Engineer: An exposed isoleucine sits on a strand of our target, among tyrosines and charged side chains. The target is a YceI-like protein from Sphingobacterium, possibly one domain of it: MKKEYWLLDEEHSSIVFKVKHMVISTVMGHFPRFQVNATIEDSDVKKGSIECIIYPKDVTTNDKYRDNHLVSPELFDVERYQEIRFISEDFKRTAKEFHLKGELTIKDITKTIEIPVTFLGKNKVNNIERAAFESNFVINRDDFNLTYTPLIESGGMVLGNEVSLSVHVTLINKQV

The starting nanobody, numbered sequentially rather than by an antibody scheme, is: EVQLVESGGGLVQAGGSLRLSCVASGITISDHFMAWYRQPPGNERDWVATIFVEQTNYADSVKGRFTVSRDNAKNTLYLQMNSLEPEDTATYYCWDFRRQIWGQGTLVTVSS

The predicted pose of the binder on its target:
């Protein structure tokens, strides 16, 4: 049984999110600190696993007051919950993309989710093999008790419930 | 039975160094995603460092001062802590991601 390890290329990877703000606008932010790795057995992606940790303490939307609120007890509560976790050992290939079924943990809540993953390409330069992947999916804040939603004077929500995630991950194969 | 056992804690003066050990039994940790966390007195646990194979990452508060490493022959995870500060006072835990297993911790006290 032979294992292949794929390590995160931090410089070429990103986790970006969007959420509606004041009904008509969009807040964009990202998580600058995270780790993603993959292990594959016998060169078979169906025997693989994905492990991901995001550290929300460093979240940024380029607004200091909003960022401080995001990490507060009303939202991520990063003093108590230092990481967002995802693990998957259930890889399914359909036509042109993978689907990862796994456990997403935010704060103290764990939910099974299924996310689509698109393989963008692979190359090998100077004996360093890289593979790139992309995933776009939506989660609902209410599912994880991220429920801060004050109303504006017109009755709309300050912050929408749906969070759109755009994930780009480049992985480097560990040389045997 | 899978166990993680931390050791190497103690009392040290600010500016000093300690090396913590986490010995694993019942599993082989060479390819495990593992971490060090710490719990300051009266506070929640904070992430310190992670390791997967040879890739390491650190919390900003310890970067440049702490180094995580692994000795596969001894099935042991290490945390080398240099330039210790009173804010580093905590019980230090090692952790295995896949099994969600924690050790019992080792206390580090940094005096000023």
């Amino acid at each position: 049984m032979k294992k292949e390890y794929w390590l995160l290329d931090e410089e070429h990877s990103s986790i970006v999110f969007k959420v509606k703000h004041m009904v008509i606008s969009t807040v964009m932010g990202h998580f600058p600190r995270f780790q993603v790795n993959a292990t594959i057995e016998d060169s078979d992606v169906k025997k693989g696993s994905i492990e991901c940790i995001i550290y929300p303490k460093d979240v940024t939307t380029n607004d200091k007051y909003r960022d401080n609120h995001l990490v507060s007890p009303e939202l991520f509560d990063v003093e108590r919950y230092q990481e967002i976790r995802f693990i998957s050992e259930d890889f399914k290939r359909t036509a042109k993309e993978f689907h990862l079924k796994g456990e997403l943990t935010i704060k103290d809540i764990t939910k099974t989710i299924e996310i689509p993953v698109t393989f963008l390409g692979k190359n090998k330069v100077n004996n360093i093999e890289r593979a790139a992947f992309e995933s776009n999916f939506v989660i609902n804040r209410d599912d994880f008790n991220l429920t801060y939603t004050p109303l504006i004077e017109s009755g709309g929500m300050v912050l929408g419930n749906e969070v759109s995630l755009s994930v780009h991950v480049t992985l480097i194969n560990k040389q045997v | 039975e899978v166990q993680l056992v931390e050791s190497g804690g103690g009392l040290v003066q600010a500016g000093g160094s300690l090396r913590l050990s986490c010995v694993a039994s019942g599993i082989t940790i060479s390819d495990h995603f593992m971490a060090w966390y710490r719990q300051p007195p009266g506070n929640e646990r904070d992430w310190v460092a992670t390791i997967f194979v040879e890739q390491t990452n650190y919390a900003d508060s310890v970067k440049g001062r702490f180094t995580v490493s692994r000795d596969n022959a001894k099935n042991t995870l290490y945390l080398q802590m240099n330039s210790l500060e009173p804010e580093d006072t905590a019980t230090y835990y090692c952790w295995d991601f896949r099994r969600q297993i924690w050790g019992q911790g080792t206390l580090v006290t940094v005096s000023s």

Analyst: All the structures and changes in binding here are computed, and none is measured.

Engineer: Take Phe97Met. In the binder's CDR3, Phe97 lies against the target's Glu51, Ile53, Arg85 and Ile87.

Analyst: Predicted affinity falls sharply. Methionine keeps three of those contacts but loses Arg85, and binder Trp47 loses its hydrogen bond to target Tyr55. A flexible chain probably covers this patch less well than a flat ring.

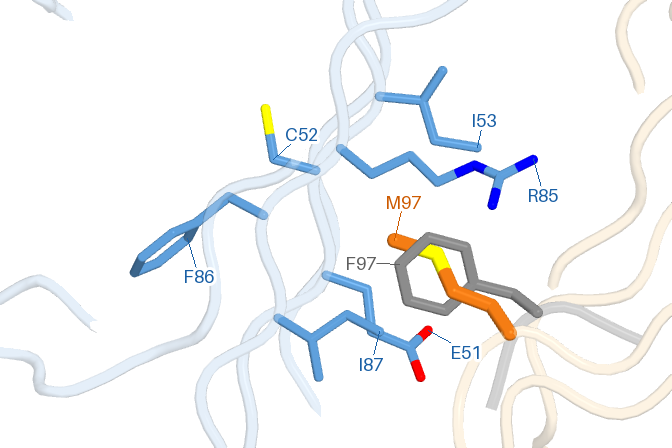
Phe97Met near target Glu51, Ile53, Arg85 and Ile87, with the old side chain gray, the new one orange and target residues blue. Only one of the repeated predictions is pictured each time, with dashes for its possible hydrogen bonds; the text goes by what most predictions agree on, which may be fewer bonds.

Engineer: What about Asp31Leu with Phe52Met? Asp31 in CDR1 forms a salt bridge with target Lys3 and hydrogen-bonds to Tyr5. Phe52 in CDR2 rests on target Tyr5, Leu7 and Asn37.

Analyst: This mutant is far less likely to bind, by the model, and has no reliable placement. A charge pair and an aromatic ring disappear together, so either could be responsible.

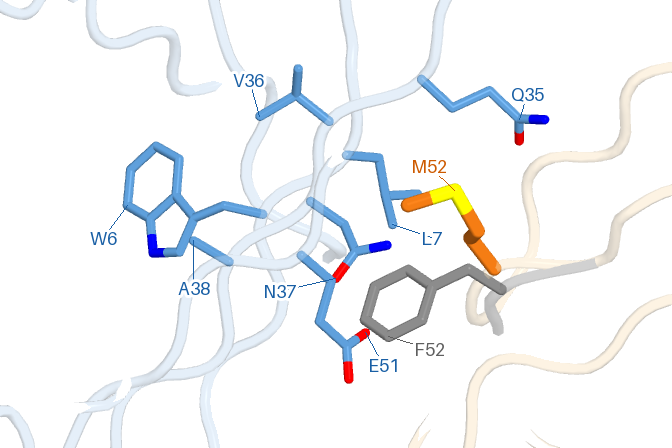
Phe52Met overlaid on the earlier pose, near target Leu7 and Asn37.

Engineer: And Arg98Leu? This CDR3 arginine pairs with target Glu51.

Analyst: It is predicted to be severely damaging, leaving the binding mode uncertain. Leucine cannot answer the glutamate's charge, which suggests that this acidic area needs a positive partner.

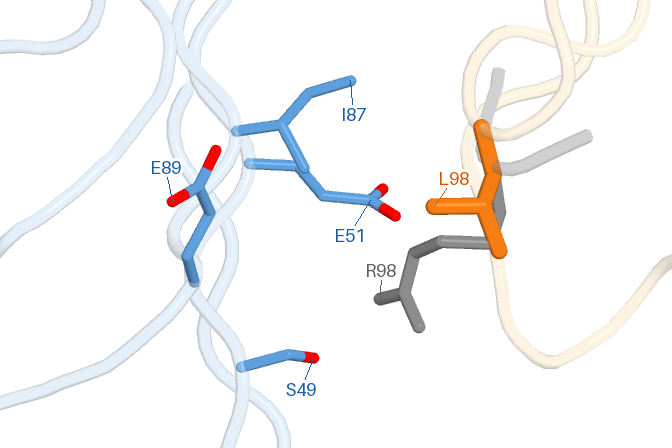
Arg98Leu near target Glu51 and Glu89.

Engineer: Suppose we combine Phe52Gln and Phe97Asn, replacing the rings over target Leu7 and Ile53, respectively.

Analyst: The modelled interface deteriorates badly, and no convincing complex emerges. Polar amides are probably poor covers for hydrocarbon side chains, though their effects can't be separated here.

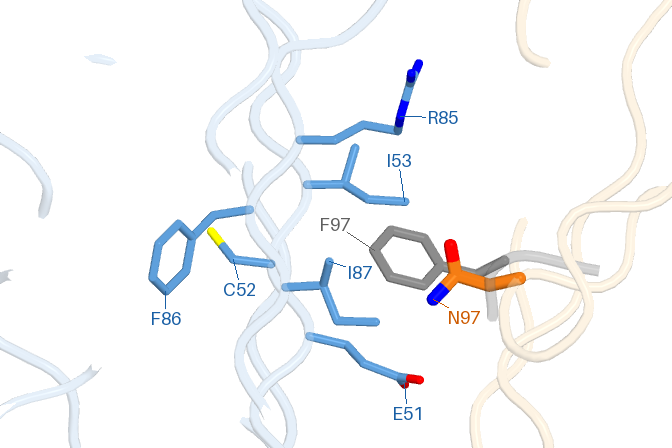
Phe97Asn overlaid on the earlier pose, near target Ile53 and Arg85.

Engineer: How does Trp95His fare? Trp95 in CDR3 presses against target Ile53 and Arg85.

Analyst: The modelled interface improves, making this the best design so far. Histidine only grazes Arg85. Elsewhere, binder Asp46 gains a hydrogen bond to target Gln82 and binder Arg98 reaches target Glu89, while the Trp47 bond to target Tyr55 goes. The smaller ring may let its neighbours settle, but its own contacts don't explain the gain.

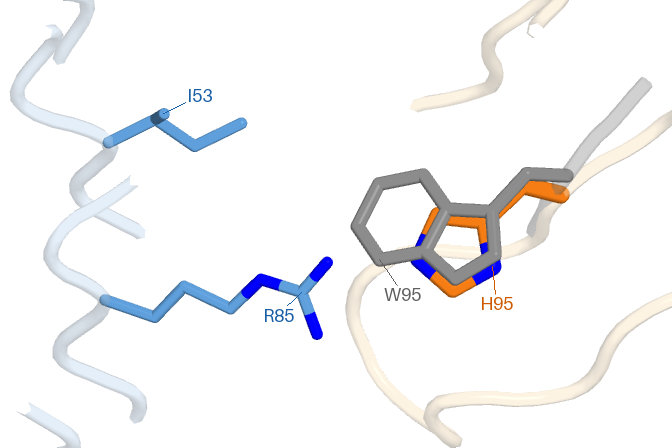
Trp95His beside target Ile53 and Arg85.

Engineer: Building on His95, consider Phe52Tyr with Arg99Tyr. Phe52 covers target Tyr5, Leu7 and Asn37, and Arg99 in CDR3 makes a salt bridge with target Glu89.

Analyst: Predicted affinity falls steeply, with no dependable docking. The added hydroxyl at 52 may fit poorly, or the lost charge at 99 may be the problem.

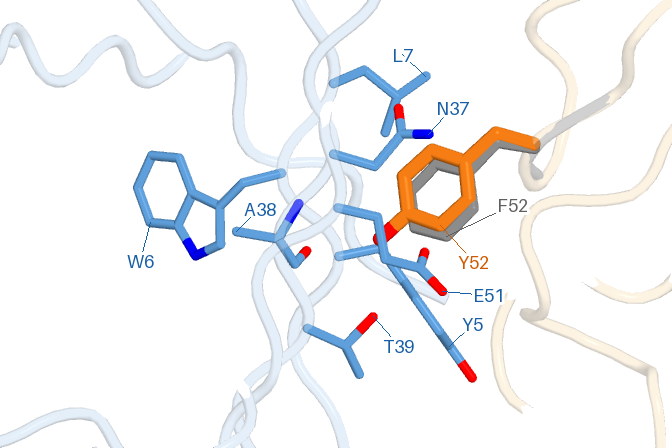
Phe52Tyr overlaid on the earlier pose, near target Tyr5, Leu7 and Asn37.

Engineer: What of Ser30Trp with Phe97Asp? Ser30 in CDR1 just brushes target Tyr5, while Phe97 spans the patch around target Ile53.

Analyst: By the model, the pair is much less likely to bind, and its position is unresolved. Aspartate would put negative charge near target Glu51, although the bulky tryptophan could also contribute.

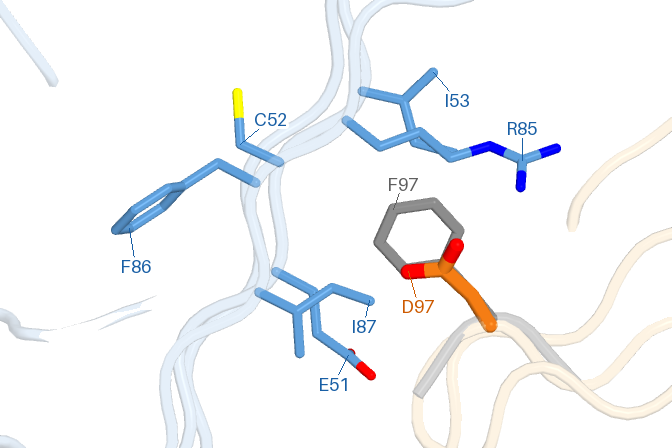
Phe97Asp overlaid on the earlier pose, near target Glu51 and Ile53.

Engineer: Try Phe52Ser alone, at the contact with target Tyr5, Leu7 and Asn37.

Analyst: That substitution is predicted to be highly damaging, and the nanobody finds no clear seat. Changing this position is enough by itself, probably because serine leaves the tyrosine and leucine without their nonpolar partner.

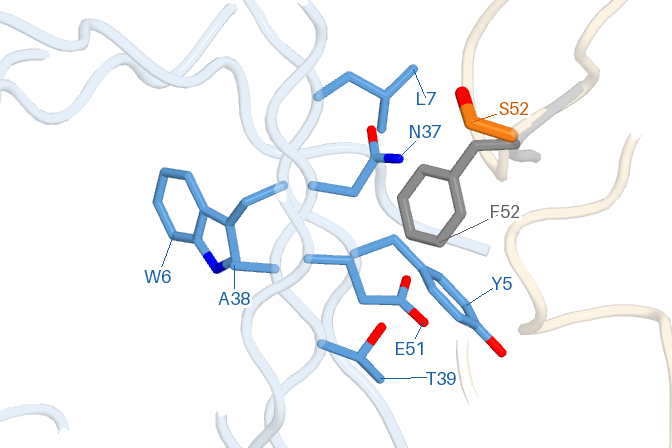
Phe52Ser overlaid on the earlier pose, near target Tyr5, Leu7 and Asn37.

Engineer: And Tyr58Arg? This CDR2 tyrosine makes only glancing contact with target Arg33.

Analyst: Predicted affinity falls. The new arginine also just skims Arg33, and binder Arg98 gains packing against target Glu51. Repulsion between like charges is plausible, but the contacts don't establish it.

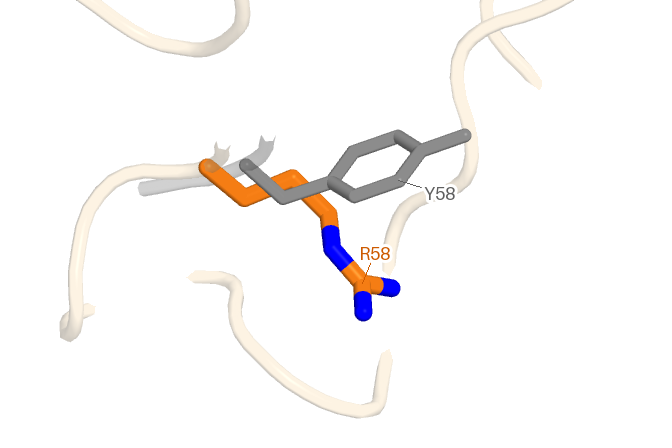
Tyr58Arg, with no target residue close enough to draw.

Engineer: What does Phe97Ser do where the ring meets target Glu51, Ile53, Arg85 and Ile87?

Analyst: It makes the modelled interface deteriorate drastically, with no trustworthy arrangement left. Serine is presumably too small and polar to cover the isoleucines. Methionine was far larger and also fell short, which points to ring shape.

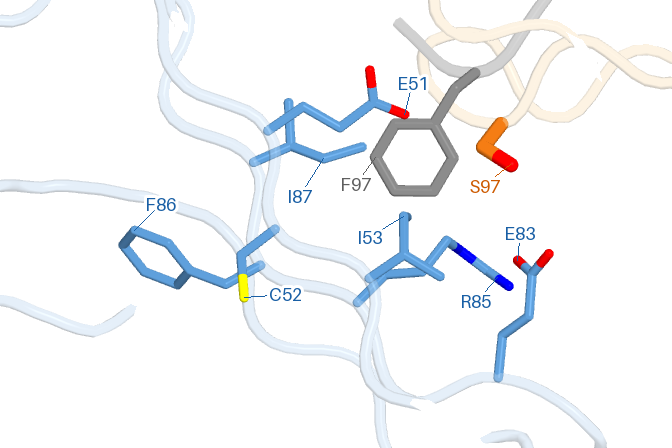
Phe97Ser near target Ile53, Arg85 and Ile87.

Engineer: How about Ser30Thr, where the serine scarcely reaches target Tyr5?

Analyst: The mutant is less likely to bind, by the model. Threonine holds no steady contact with the target, though binder Glu44 now lies against target Glu79. Branching might disturb CDR1, but the cause is unclear.

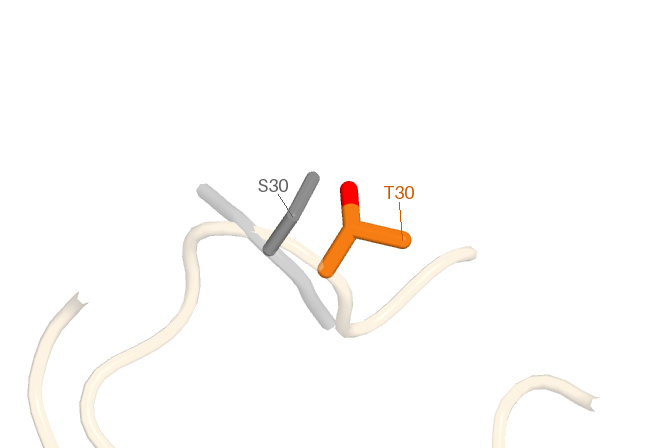
Ser30Thr, with no target residue within drawing range.

Engineer: Consider Val53Ile with Gln55Tyr in CDR2. Val53 touches target Tyr5 and Leu7. Gln55 touches target Leu7 and hydrogen-bonds to the backbone of Leu8.

Analyst: Together they are predicted to be very damaging, and no firm binding geometry results. Both add bulk beside Leu7, and the glutamine's amide is gone. Crowding is possible, but neither substitution is isolated.

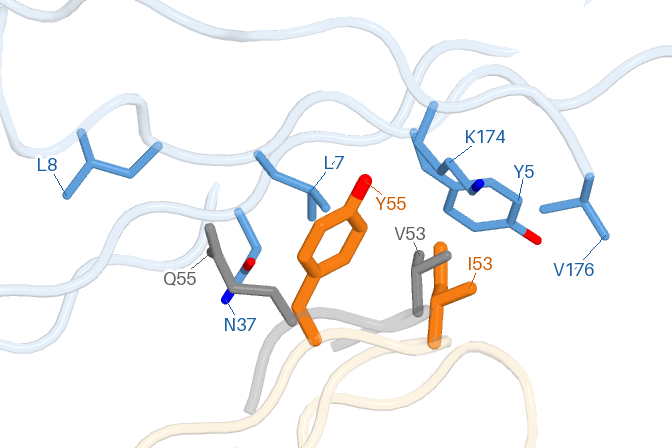
Val53Ile and Gln55Tyr near target Tyr5, Leu7 and Leu8.

Engineer: What about Asp31Asn with Phe97Pro? Asp31 engages target Lys3 and Tyr5, and Phe97 covers target Ile53 and its neighbours.

Analyst: Predicted affinity falls a long way, and the complex is poorly defined. Asparagine gives up the charge, while proline removes the aromatic face and constrains the backbone. Other changes at 97 suggest proline could suffice, so the cost of asparagine is unknown.

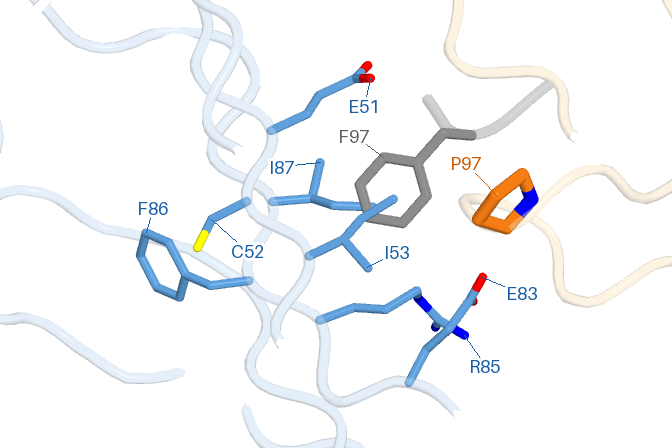
Phe97Pro near target Ile53, Arg85 and Ile87.

Engineer: Take Glu54Asp with Arg99Lys. Glu54 in CDR2 leans on target Lys174 and forms a salt bridge with it, while Arg99 pairs with target Glu89.

Analyst: Predicted affinity rises, so both join His95 in the best design so far. Both salt bridges survive, and Lys99 also packs against Glu89, though Asp54 no longer does against Lys174. Binder Glu44 gains a salt bridge to target Arg80, and binder Arg98 and Gln100 hydrogen-bond to target Thr39 and Glu103, respectively.

Some contacts go: binder Thr50's packing on target Gln35, Gln55's bond to the target Leu8 backbone, and Asp60's salt bridge to target Arg33. Keeping the charges while changing their reach may allow a better fit, but neither substitution earns separate credit.

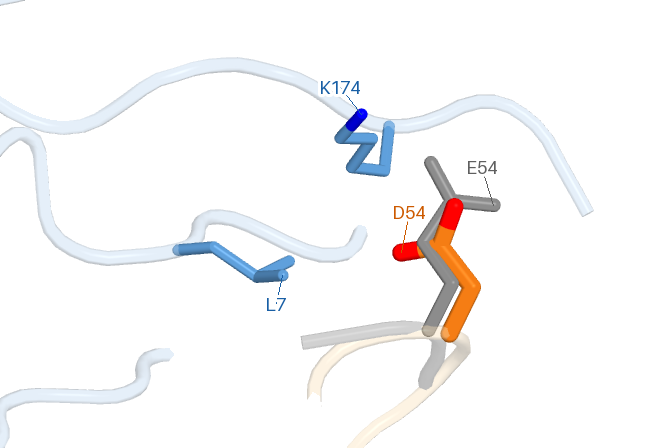
Glu54Asp near target Leu7 and Lys174.

Engineer: From that design, what happens with Asp31Ala and Phe52Tyr? The aspartate holds target Lys3 and Tyr5, and the ring sits on target Tyr5, Leu7 and Asn37.

Analyst: The modelled interface deteriorates severely, without a credible placement. Tyrosine at 52 has fared badly twice, which casts suspicion on its hydroxyl, but each time its companion substitution removed a salt bridge.

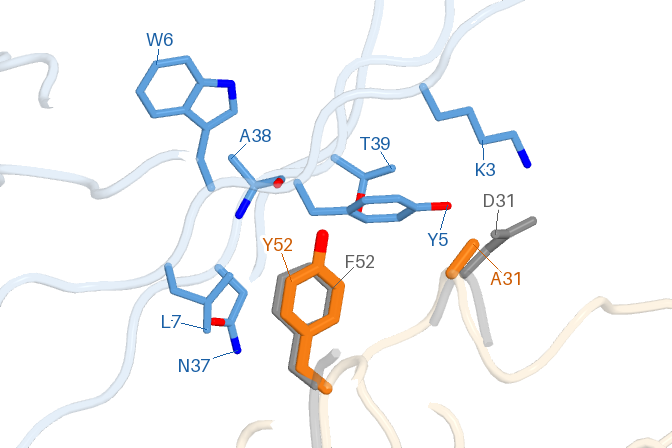
Phe52Tyr and Asp31Ala overlaid on the earlier pose, near target Lys3, Tyr5 and Leu7.

Engineer: And Phe97Asp by itself? The ring now contacts target Glu51, Ile53 and Arg85.

Analyst: The model makes this mutant far less likely to bind and cannot place it with confidence. Aspartate thus does predicted harm without Ser30Trp. Nearby Arg85 apparently cannot compensate for the lost ring and a negative charge beside Glu51.

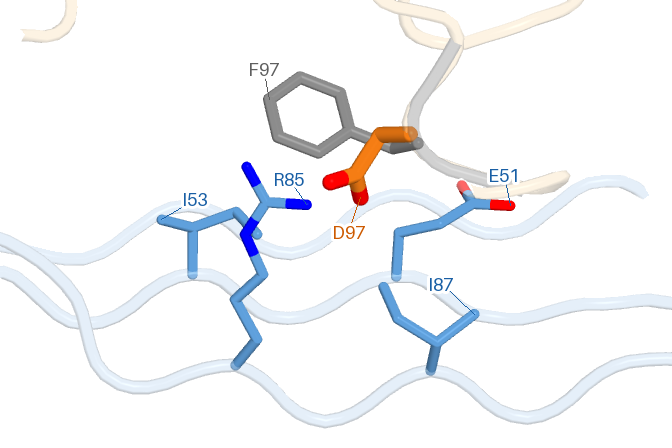
Phe97Asp overlaid on the earlier pose, near target Glu51, Ile53 and Arg85.

Engineer: How does Phe33Trp do? In CDR1, Phe33 lies across target Gln35, Asn37, Glu51 and Ile53.

Analyst: It is predicted to be tolerated, with essentially no change, and is not carried forward. Tryptophan keeps the same partners, so there seems to be room for a larger ring. Binder Arg98 gains packing on target Glu51, while binder Asp46 and Trp47 lose contacts with target Gln82, and Trp47 also leaves target Tyr55.

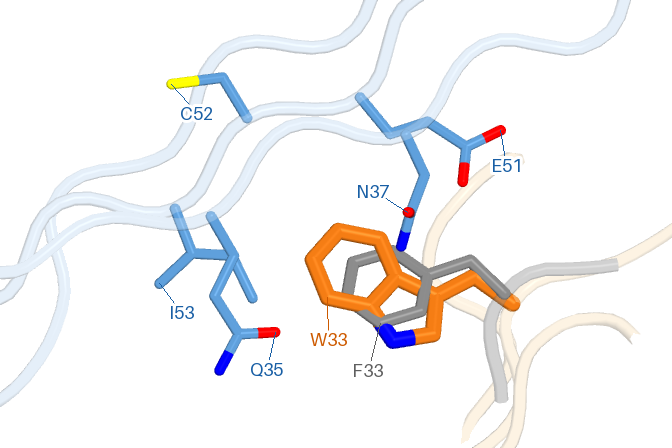
Phe33Trp near target Gln35, Asn37, Glu51 and Ile53.

Engineer: Which design comes out best overall?

Analyst: The one carrying Glu54Asp, Trp95His and Arg99Lys. It is far more likely to bind than the start, by the model, and has a confidently predicted interface, in which His95 now hydrogen-bonds to target Arg85. Its sequence is: EVQLVESGGGLVQAGGSLRLSCVASGITISDHFMAWYRQPPGNERDWVATIFVDQTNYADSVKGRFTVSRDNAKNTLYLQMNSLEPEDTATYYCHDFRKQIWGQGTLVTVSS

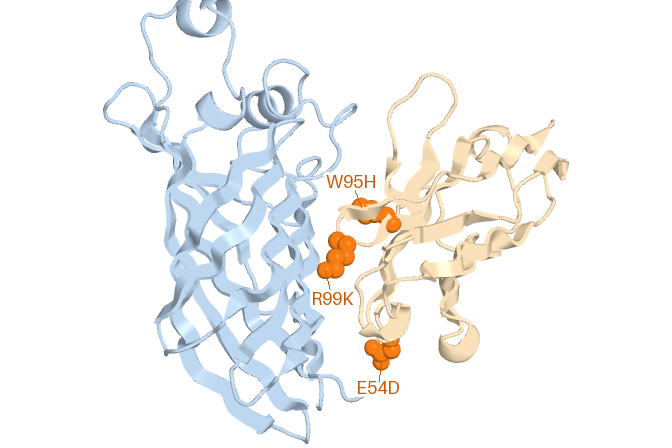
The final complex, with the target pale blue, the binder pale orange and the side chains that differ from the start as orange spheres.

Engineer: So what does this target want from a binder?

Analyst: The predictions favor aromatic rings on its exposed strands: binder Phe52 over target Tyr5 and Leu7, Phe97 over target Ile53 and Arg85, and phenylalanine or tryptophan at binder position 33. At 95, they prefer histidine to tryptophan.

Around those rings they favor complementary charges, most clearly binder Arg98 facing target Glu51 and Glu41. Binder Lys99 with target Glu89, Asp54 with target Lys174, and Asp31 with target Lys3 fit that pattern, though none is varied alone.

In the binder, they argue against replacing Phe52 or Phe97, especially with small polar residues, and against removing the charge at 98. Extra bulk at 53 and 55 together also looks unfavorable, and even the lightly engaged Ser30 and Tyr58 are predicted to do better than the replacements tried.